Biochemist: The target is a 2Fe-2S ferredoxin-type domain-containing protein from Hyphomicrobiales.

Target sequence: MSSKAVVTPRAPDGASFEIYLAWSDCTLNVEANQTALQVLLEAGVAISPGCFTGGCGECATAYVEGDMIHKDSCLNAADRQRLFCPCVSRARTSIVIAE

Starting binder: QKLSAEDAEFLLSEMLRRAKSPKIRALIRAFIRAASASLEAFRREARDLLENPDEYERENMPGDPEFPKFIRFLRILYRRVQ

Backbone model:
């Protein structure tokens, strides 16, 4: 697997974006071939992994700011204002979370 | 889009779970109470603290390492409720 990107069945297509962990004062990058969940878990953020499909809501994570592209099937419109599912959802801008 | 008072209260509660300092926890709880009362009450309290956070820190919790973390969060939250 030299030179080849690692691809998972659920890795979203889309532009890269950044996650700012406001409590930690740390910036993470979510590459086009990664999910936010992968990046957050690798950084040590405690997230319940759930079903990985955006249907169960177990991975739902609070965000303070960002233009979110919500791809979940479990959050209502009100919850989407402050929660996203990092297993499937991405952002058009950097996002800020309370970590 | 703007956050509601309920959204602000929720996000403050998430921060409260992370804070360990008793004084910072008490400060976060005070902002939760303000947001529960009204969004305007939250805005007023946040504006007052953010006008001179160094003076507040010096008088109430000098050198608390969690204070700058809370201030960063509060500035972002305050911007979202404008």
């Amino acid at each position: 697997m030299s030179s080849k990107a690692v691809v998972t069945p659920r890795a979203p297509d889309g532009a890269s974006f950044e996650i700012y962990l406001a409590w930690s004062d740390c910036t993470l990058n979510v590459e086009a071939n990664q999910t936010a969940l992968q990046v957050l878990l690798e950084a040590g953020v405690a997230i319940s992994p759930g079903c990985f499909t955006g249907g169960c809501g177990e991975c739902a994570t609070a965000y303070v700011e960002g233009d979110m592209i919500h791809k979940d099937s479990c959050l209502n419109a009100a919850d989407r204002q402050r929660l996203f599912c990092p297993c499937v959802s991405r952002a058009r801008t950097s996002i800020v979370i309370a970590e | 889009q703007k956050l509601s008072a309920e959204d602000a209260e929720f996000l403050l509660s998430e921060m409260l779970r992370r804070a360990k300092s008793p004084k910072i926890r008490a400060l976060i709880r005070a902002f939760i109470r303000a947001a529960s009362a009204s969004l305007e009450a939250f805005r007023r309290e946040a504006r007052d603290l953010l006008e001179n956070p160094d003076e507040y820190e010096r008088e109430n919790m000098p050198g608390d390492p969690e204070f700058p973390k809370f201030i960063r969060f509060l500035r972002i939250l305050y911007r979202r409720v404008q």

Structural biologist: All structures here are computer models, so every binding outcome is a prediction rather than a measurement.

Biochemist: What does K69A/R79Q do in the binder's helix 5?

Structural biologist: The ranking hardly moves, so the baseline stays. A69 still touches target W23 but loses lysine's hydrogen bond to its backbone, and Q79 gives up the salt bridge to target E65. Both polar links appear dispensable.

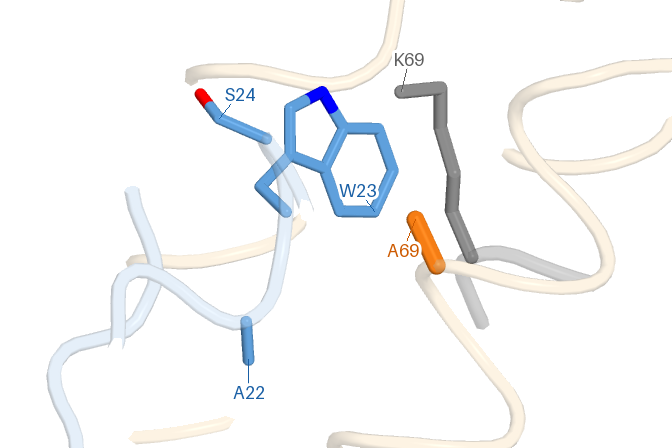
K69A near target A22, W23 and S24, with the old side chain gray, the new one orange and target residues blue. Here and below, any dashes link polar atoms that lie close in one sampled model; the discussion ignores those that don't recur across predictions.

Biochemist: And A19L, in the loop after helix 1?

Structural biologist: It is expected to hurt, and we drop it. Alanine lies against target W23, whereas the leucine variant cannot be placed reliably. There may be room only for a small side chain.

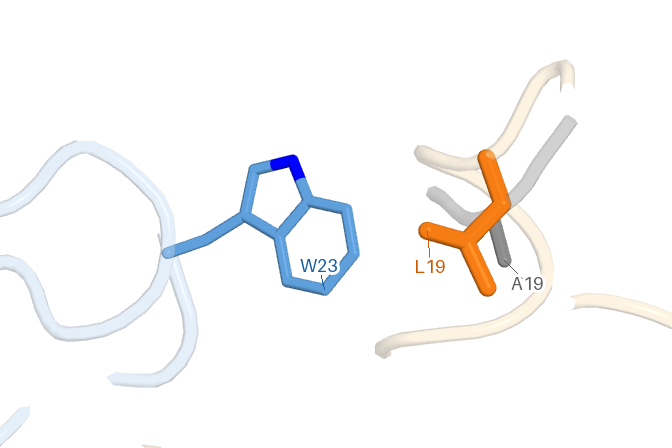
A19L beside target W23.

Biochemist: How about M15D, in helix 1?

Structural biologist: It ranks about level and is not adopted. Aspartate touches target W23 as methionine does, though binder K69 loses its hydrogen bond there. The position seems to tolerate a short, charged group.

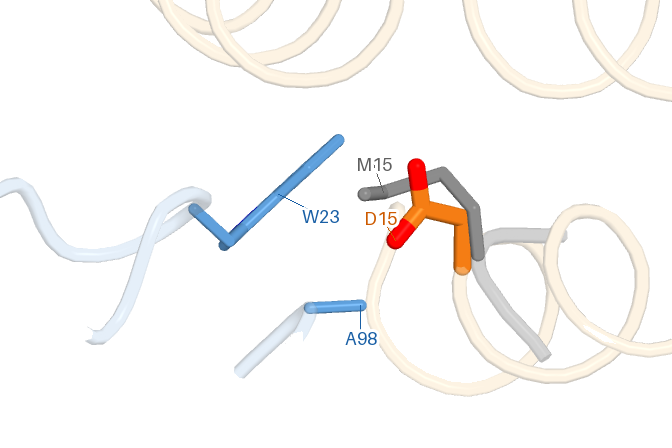
M15D with target W23 and A98.

Biochemist: What about F10A/I76E?

Structural biologist: That ranks far lower and is discarded. In the baseline, F10 rests on target R82 and L83, and I76 on target V64 and V96. The variant has no dependable binding position. Removing a ring or putting charge against valines could each be costly, but their effects cannot be separated.

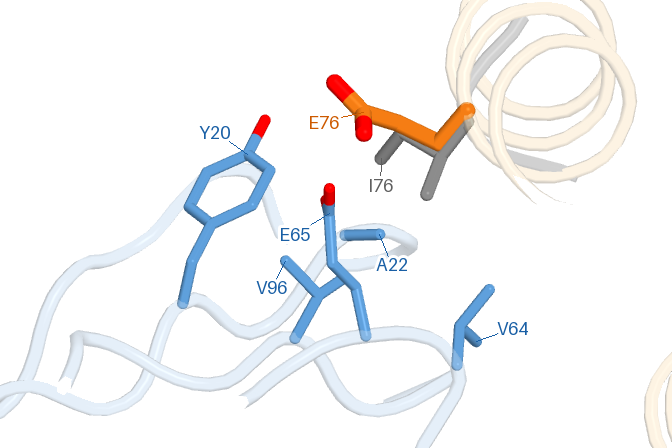
I76E near target Y20, V64 and V96, with the variant laid onto the earlier design's pose.

Biochemist: Does R18Y, late in helix 1, change anything?

Structural biologist: Little is expected to change, so arginine stays. Tyrosine keeps the contacts with target W23, A98 and E99. A hydrogen bond to E99 replaces the salt bridge and the bond to A98's backbone, suggesting that positive charge is optional.

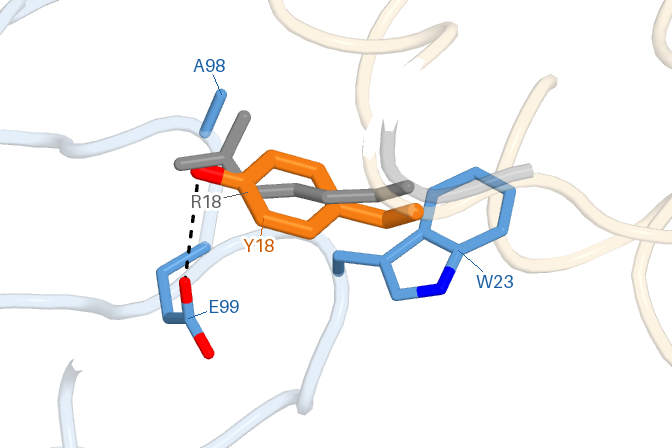
R18Y with target W23, A98 and E99.

Biochemist: And Q1N, at the binder's N-terminus?

Structural biologist: It ties with the baseline, which stands. Either amide only grazes target Q81, so shortening the side chain probably matters little.

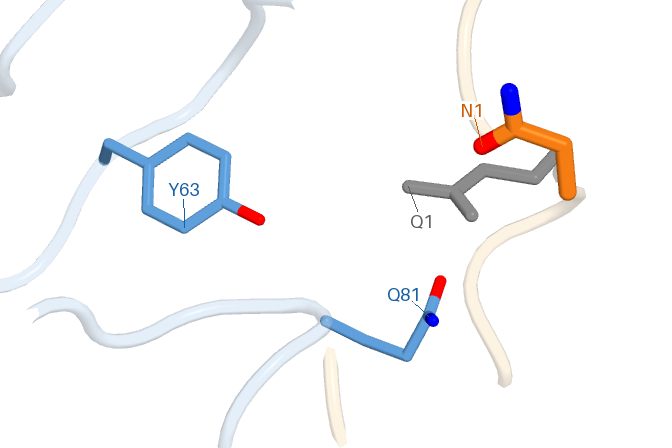
Q1N near target Y63 and Q81.

Biochemist: How does E14N/E66I fare, in helices 1 and 5?

Structural biologist: It is expected to hurt badly and is set aside. In the baseline, E14 brushes target A62 and E66 lies against target W23. With both negative charges gone, the modeled placement becomes uncertain, and the contacts do not reveal which substitution is responsible.

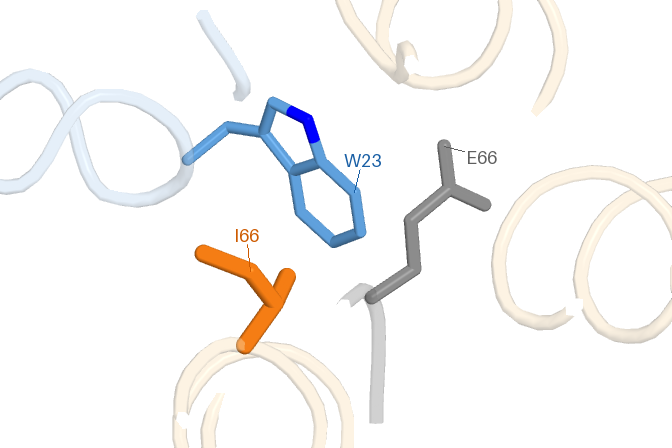
E66I beside target W23.

Biochemist: What happens with Q1V/L11I?

Structural biologist: The rank is much the same, and neither is kept. V1 loses the faint contact with target Q81, while I11 covers target V64 as leucine does, consistent with their similar size and hydrophobicity. Binder I76 also reaches target Y20.

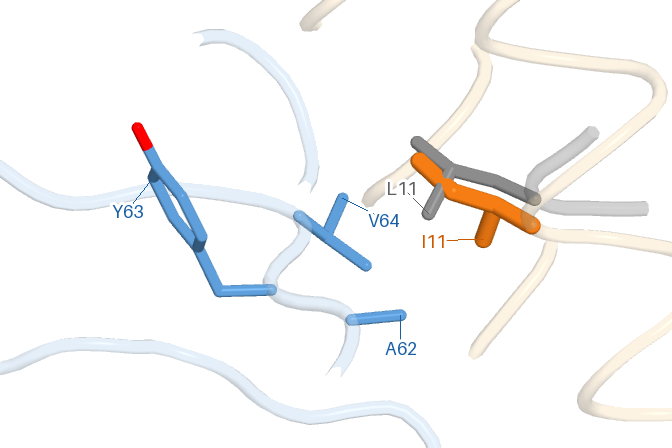
L11I with target A62, Y63 and V64.

Biochemist: And R80K, near the end of helix 5?

Structural biologist: It is expected neither to help nor to hurt, so R80 remains. Lysine still meets target V64 but loses the hydrogen bond to its backbone and the contact with target E65. Those extras apparently add little.

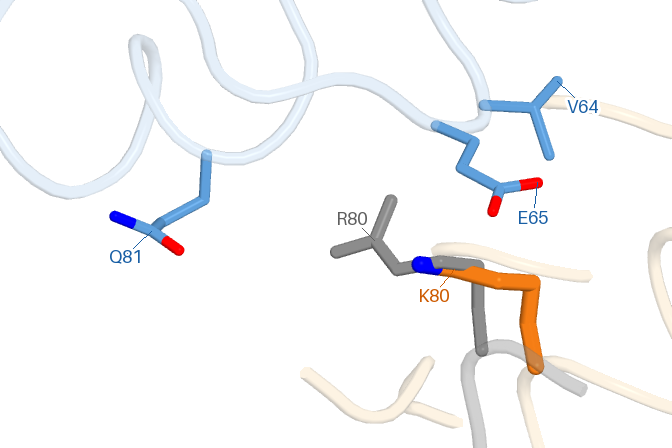
R80K with target V64, E65 and Q81.

Biochemist: What about E6D/M15V, both in helix 1?

Structural biologist: This pair ranks higher and becomes the baseline. D6 skims target R82, where glutamate has no lasting contact, and V15 stays against target W23, while binder F73 leaves target V64. A compact hydrophobic group may suit the tryptophan, and an acid the arginine, but neither can be credited alone.

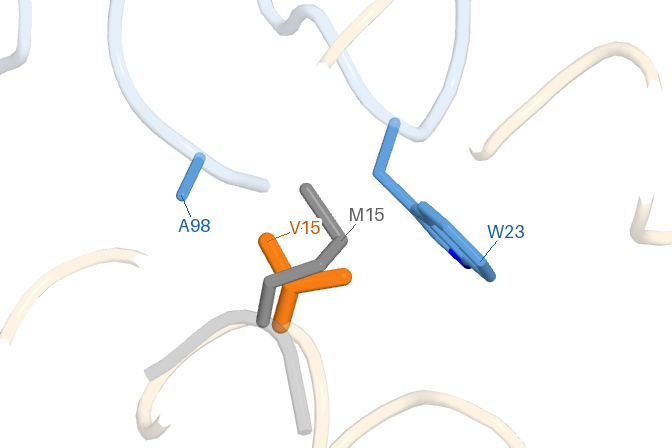
M15V with target W23 and A98.

Biochemist: On that background, what does A8V do in the same helix?

Structural biologist: It is expected to help, and we carry it forward. Neither residue makes steady contact with the target. Elsewhere, binder R72 gains a salt bridge to target D25 and binder F73 meets target A22 and A98, while binder I76 eases off target V96. The larger side chain may act indirectly, by adjusting how the helices sit.

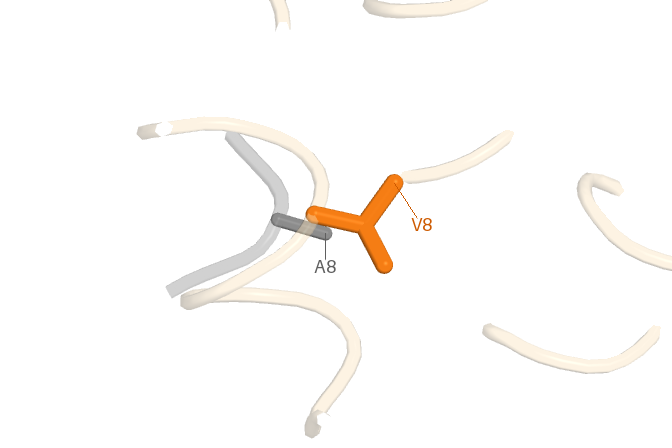
A8V, with no target residue close enough to draw.

Biochemist: And R18K with E57Q, from helix 4?

Structural biologist: They rank alongside the baseline and are left out. Lysine, also long and positive, preserves the contact with target W23 and the salt bridge to target E99. Position 57 stays off the interface. Binder R72 loses its bridge to target D25 without evident cost.

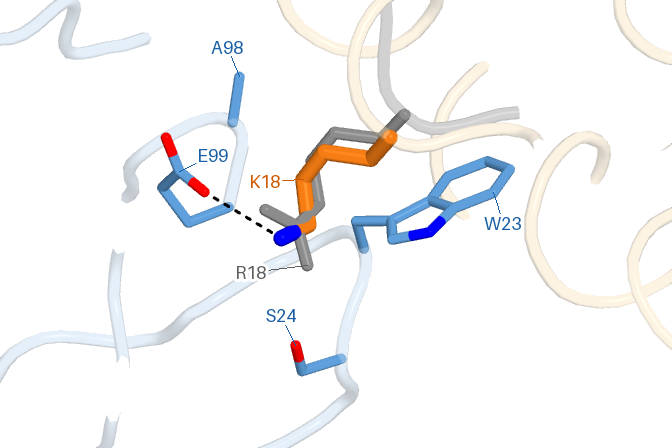
R18K with target W23, A98 and E99.

Biochemist: How does F73Q, in helix 5, come out?

Structural biologist: It ranks lower, so phenylalanine stays. Glutamine keeps touching target A98 and hydrogen-bonds to its backbone, but loses target A22. Binder F70 also leaves target W23, and the R72 salt bridge goes. The new bond seemingly cannot replace a ring covering nonpolar surface.

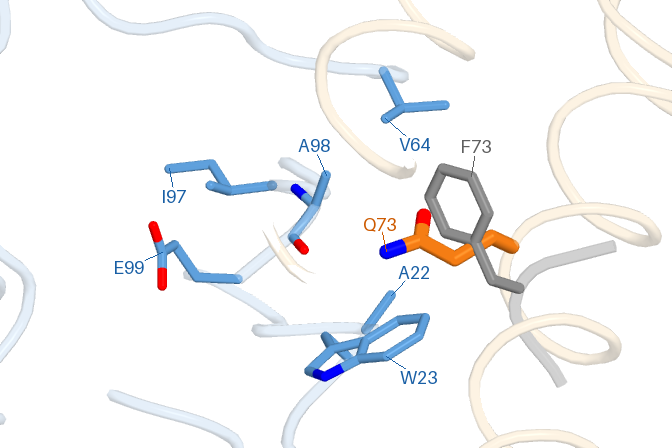
F73Q with target A22, W23 and A98.

Biochemist: What about L3V/V15N, around helix 1?

Structural biologist: The pair is expected to hurt considerably and is rejected. V3 loses leucine's light touch on target V64, while N15 still meets target W23. Binder E14, F70 and R72 lose contacts with target A62, W23 and Y20 respectively, though binder I76 gains some. Since aspartate is tolerated at 15 in the starting design, polarity alone is a doubtful explanation, and L3V may contribute.

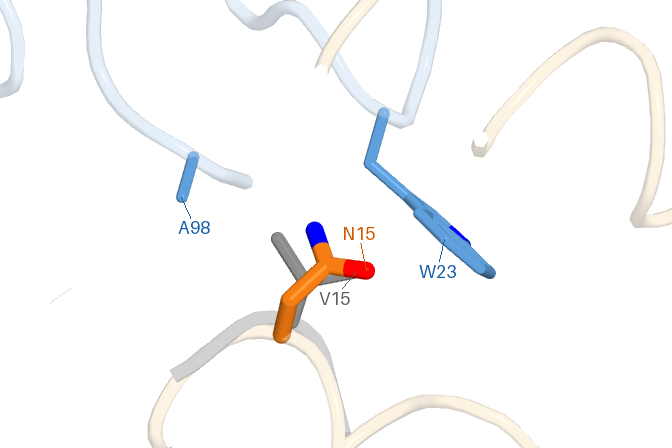
V15N with target W23 and A98.

Biochemist: And F10W, midway along that helix?

Structural biologist: It ranks far lower, and F10 is retained. Both rings touch target A62, R82 and L83, so the local contacts do not explain the drop. The bulkier ring might shift the binder, since R72 loses its bridge to target D25 and F73 leaves target A22.

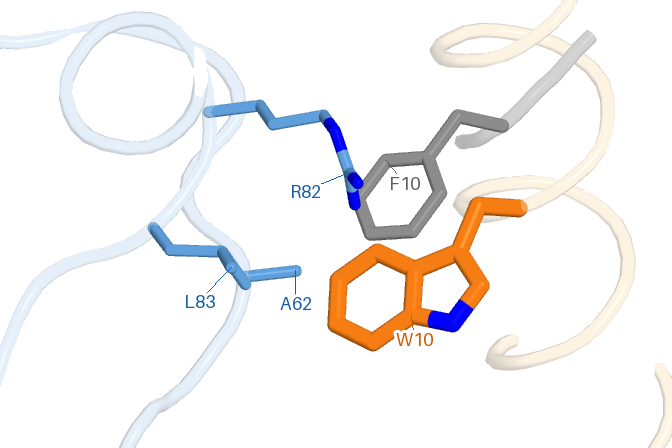
F10W with target A62, R82 and L83.

Biochemist: What comes of D6Q/F70I?

Structural biologist: No real change is expected, and the baseline holds. Q6 brushes target R82 as aspartate does, so the charge seems unnecessary. In helix 5, I70 maintains phenylalanine's hydrophobic contact with target W23. The R72 salt bridge again disappears.

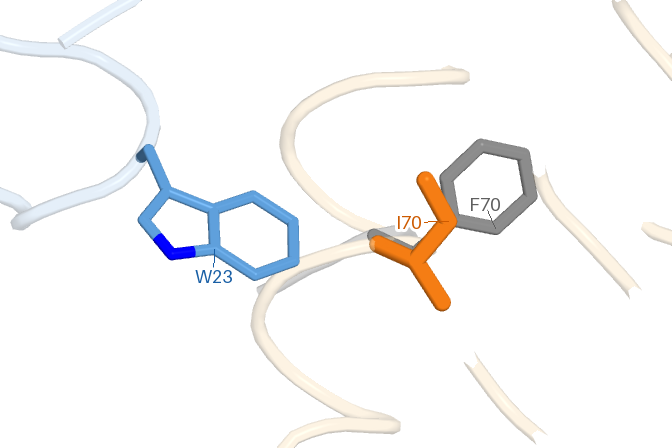
F70I beside target W23.

Biochemist: And Q1F/F70L?

Structural biologist: That variant ranks lower and goes no further. F1 gains contact with target Q81, but L70 only just reaches target W23, and the R72 bridge is lost. Looser packing at the tryptophan could matter, although the terminal ring cannot be ruled out.

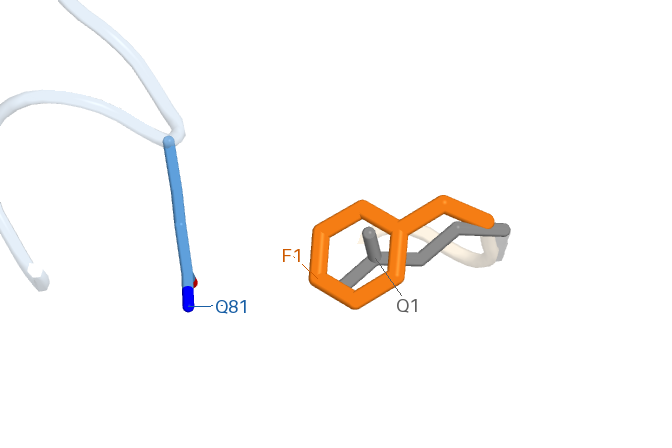
Q1F beside target Q81.

Biochemist: What does L11Y do in helix 1?

Structural biologist: It is expected to help and joins the baseline. Tyrosine keeps leucine's contact with target V64, adds contact with target Y63 and hydrogen-bonds to Y63's backbone. That combination of packing and bonding, unavailable to leucine or isoleucine, plausibly outweighs binder F10 leaving target L83 and binder R80 leaving target E65.

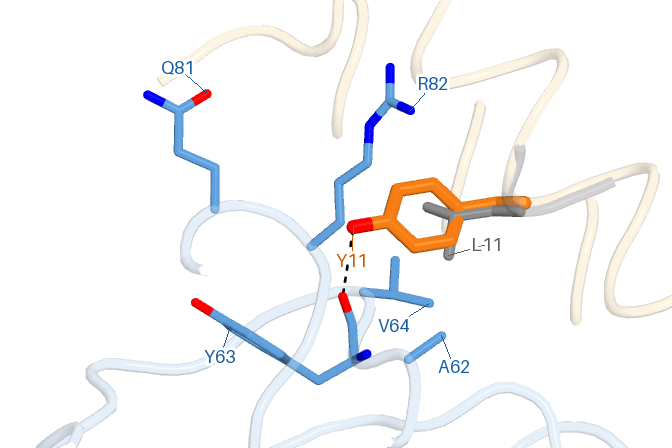
L11Y with target A62, Y63 and V64.

Biochemist: And I76Y, in helix 5?

Structural biologist: It ranks far lower and is not kept. Isoleucine lightly touches target Y20, A22, V64 and V96. Tyrosine presses against both valines and hydrogen-bonds to target E65, and binder D6 gains a backbone hydrogen bond with target R82. However, binder R72 loses its bond to target A22, F73 leaves V64, and R79 loses its bridge to E65. The ring may displace its neighbors.

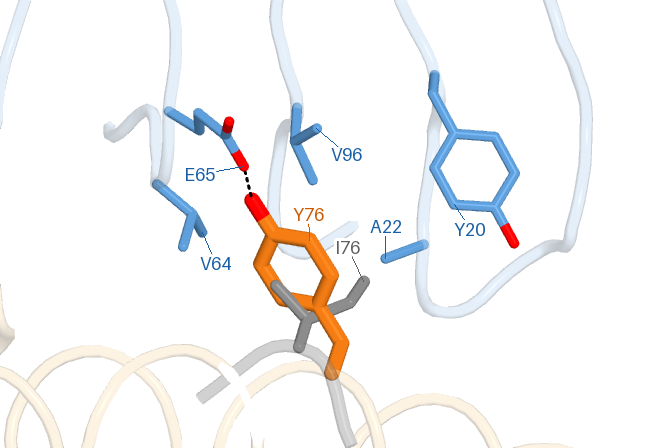
I76Y with target V64, E65 and V96.

Biochemist: Which design comes out best overall?

Structural biologist: The one carrying E6D/A8V/L11Y/M15V. It ranks far higher than the start, and its interface is predicted with confidence.

Final binder: QKLSADDVEFYLSEVLRRAKSPKIRALIRAFIRAASASLEAFRREARDLLENPDEYERENMPGDPEFPKFIRFLRILYRRVQ

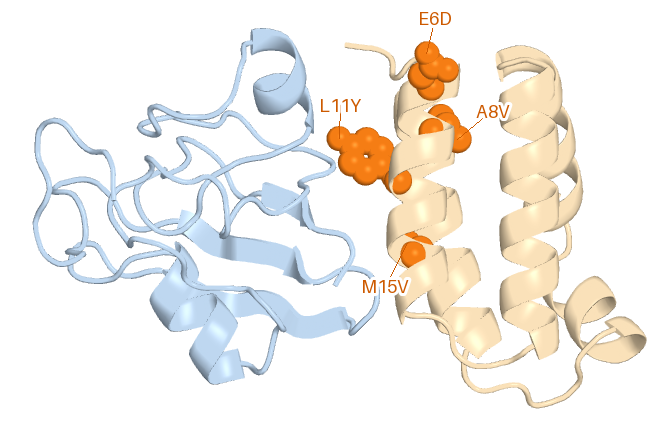
The final complex, with the target pale blue, the binder pale orange and side chains that differ from the start as orange spheres.

Biochemist: So what does this target want from a binder?

Structural biologist: The predictions favor helices 1 and 5 enclosing target W23 and covering the surface around target V64. Around W23, they favor a compact V15, a small A19, a long polar side chain at 18, and phenylalanine or isoleucine at 70. Binder E66 and K69 also line that site, and R72 bonds to the nearby target backbone.

On the remaining surface, they favor F10 against target A62 and R82, Y11 bonding to target Y63's backbone, a hydrophobic F73 over target V64 and A98, and a modestly sized I76. Binder D7 pairs with target R82, though its importance is untested. Valine is preferred at 8, despite lying outside the interface. The polar links from binder K69, R79 and R80 look more negotiable.

The predictions argue against extra bulk at 10, 19 or 76, and against trading the ring at 73 for a polar group. F10A/I76E, E14N/E66I, L3V/V15N and Q1F/F70L are disfavored as pairs. A new hydrogen bond seems worthwhile mainly when the surrounding fit is preserved.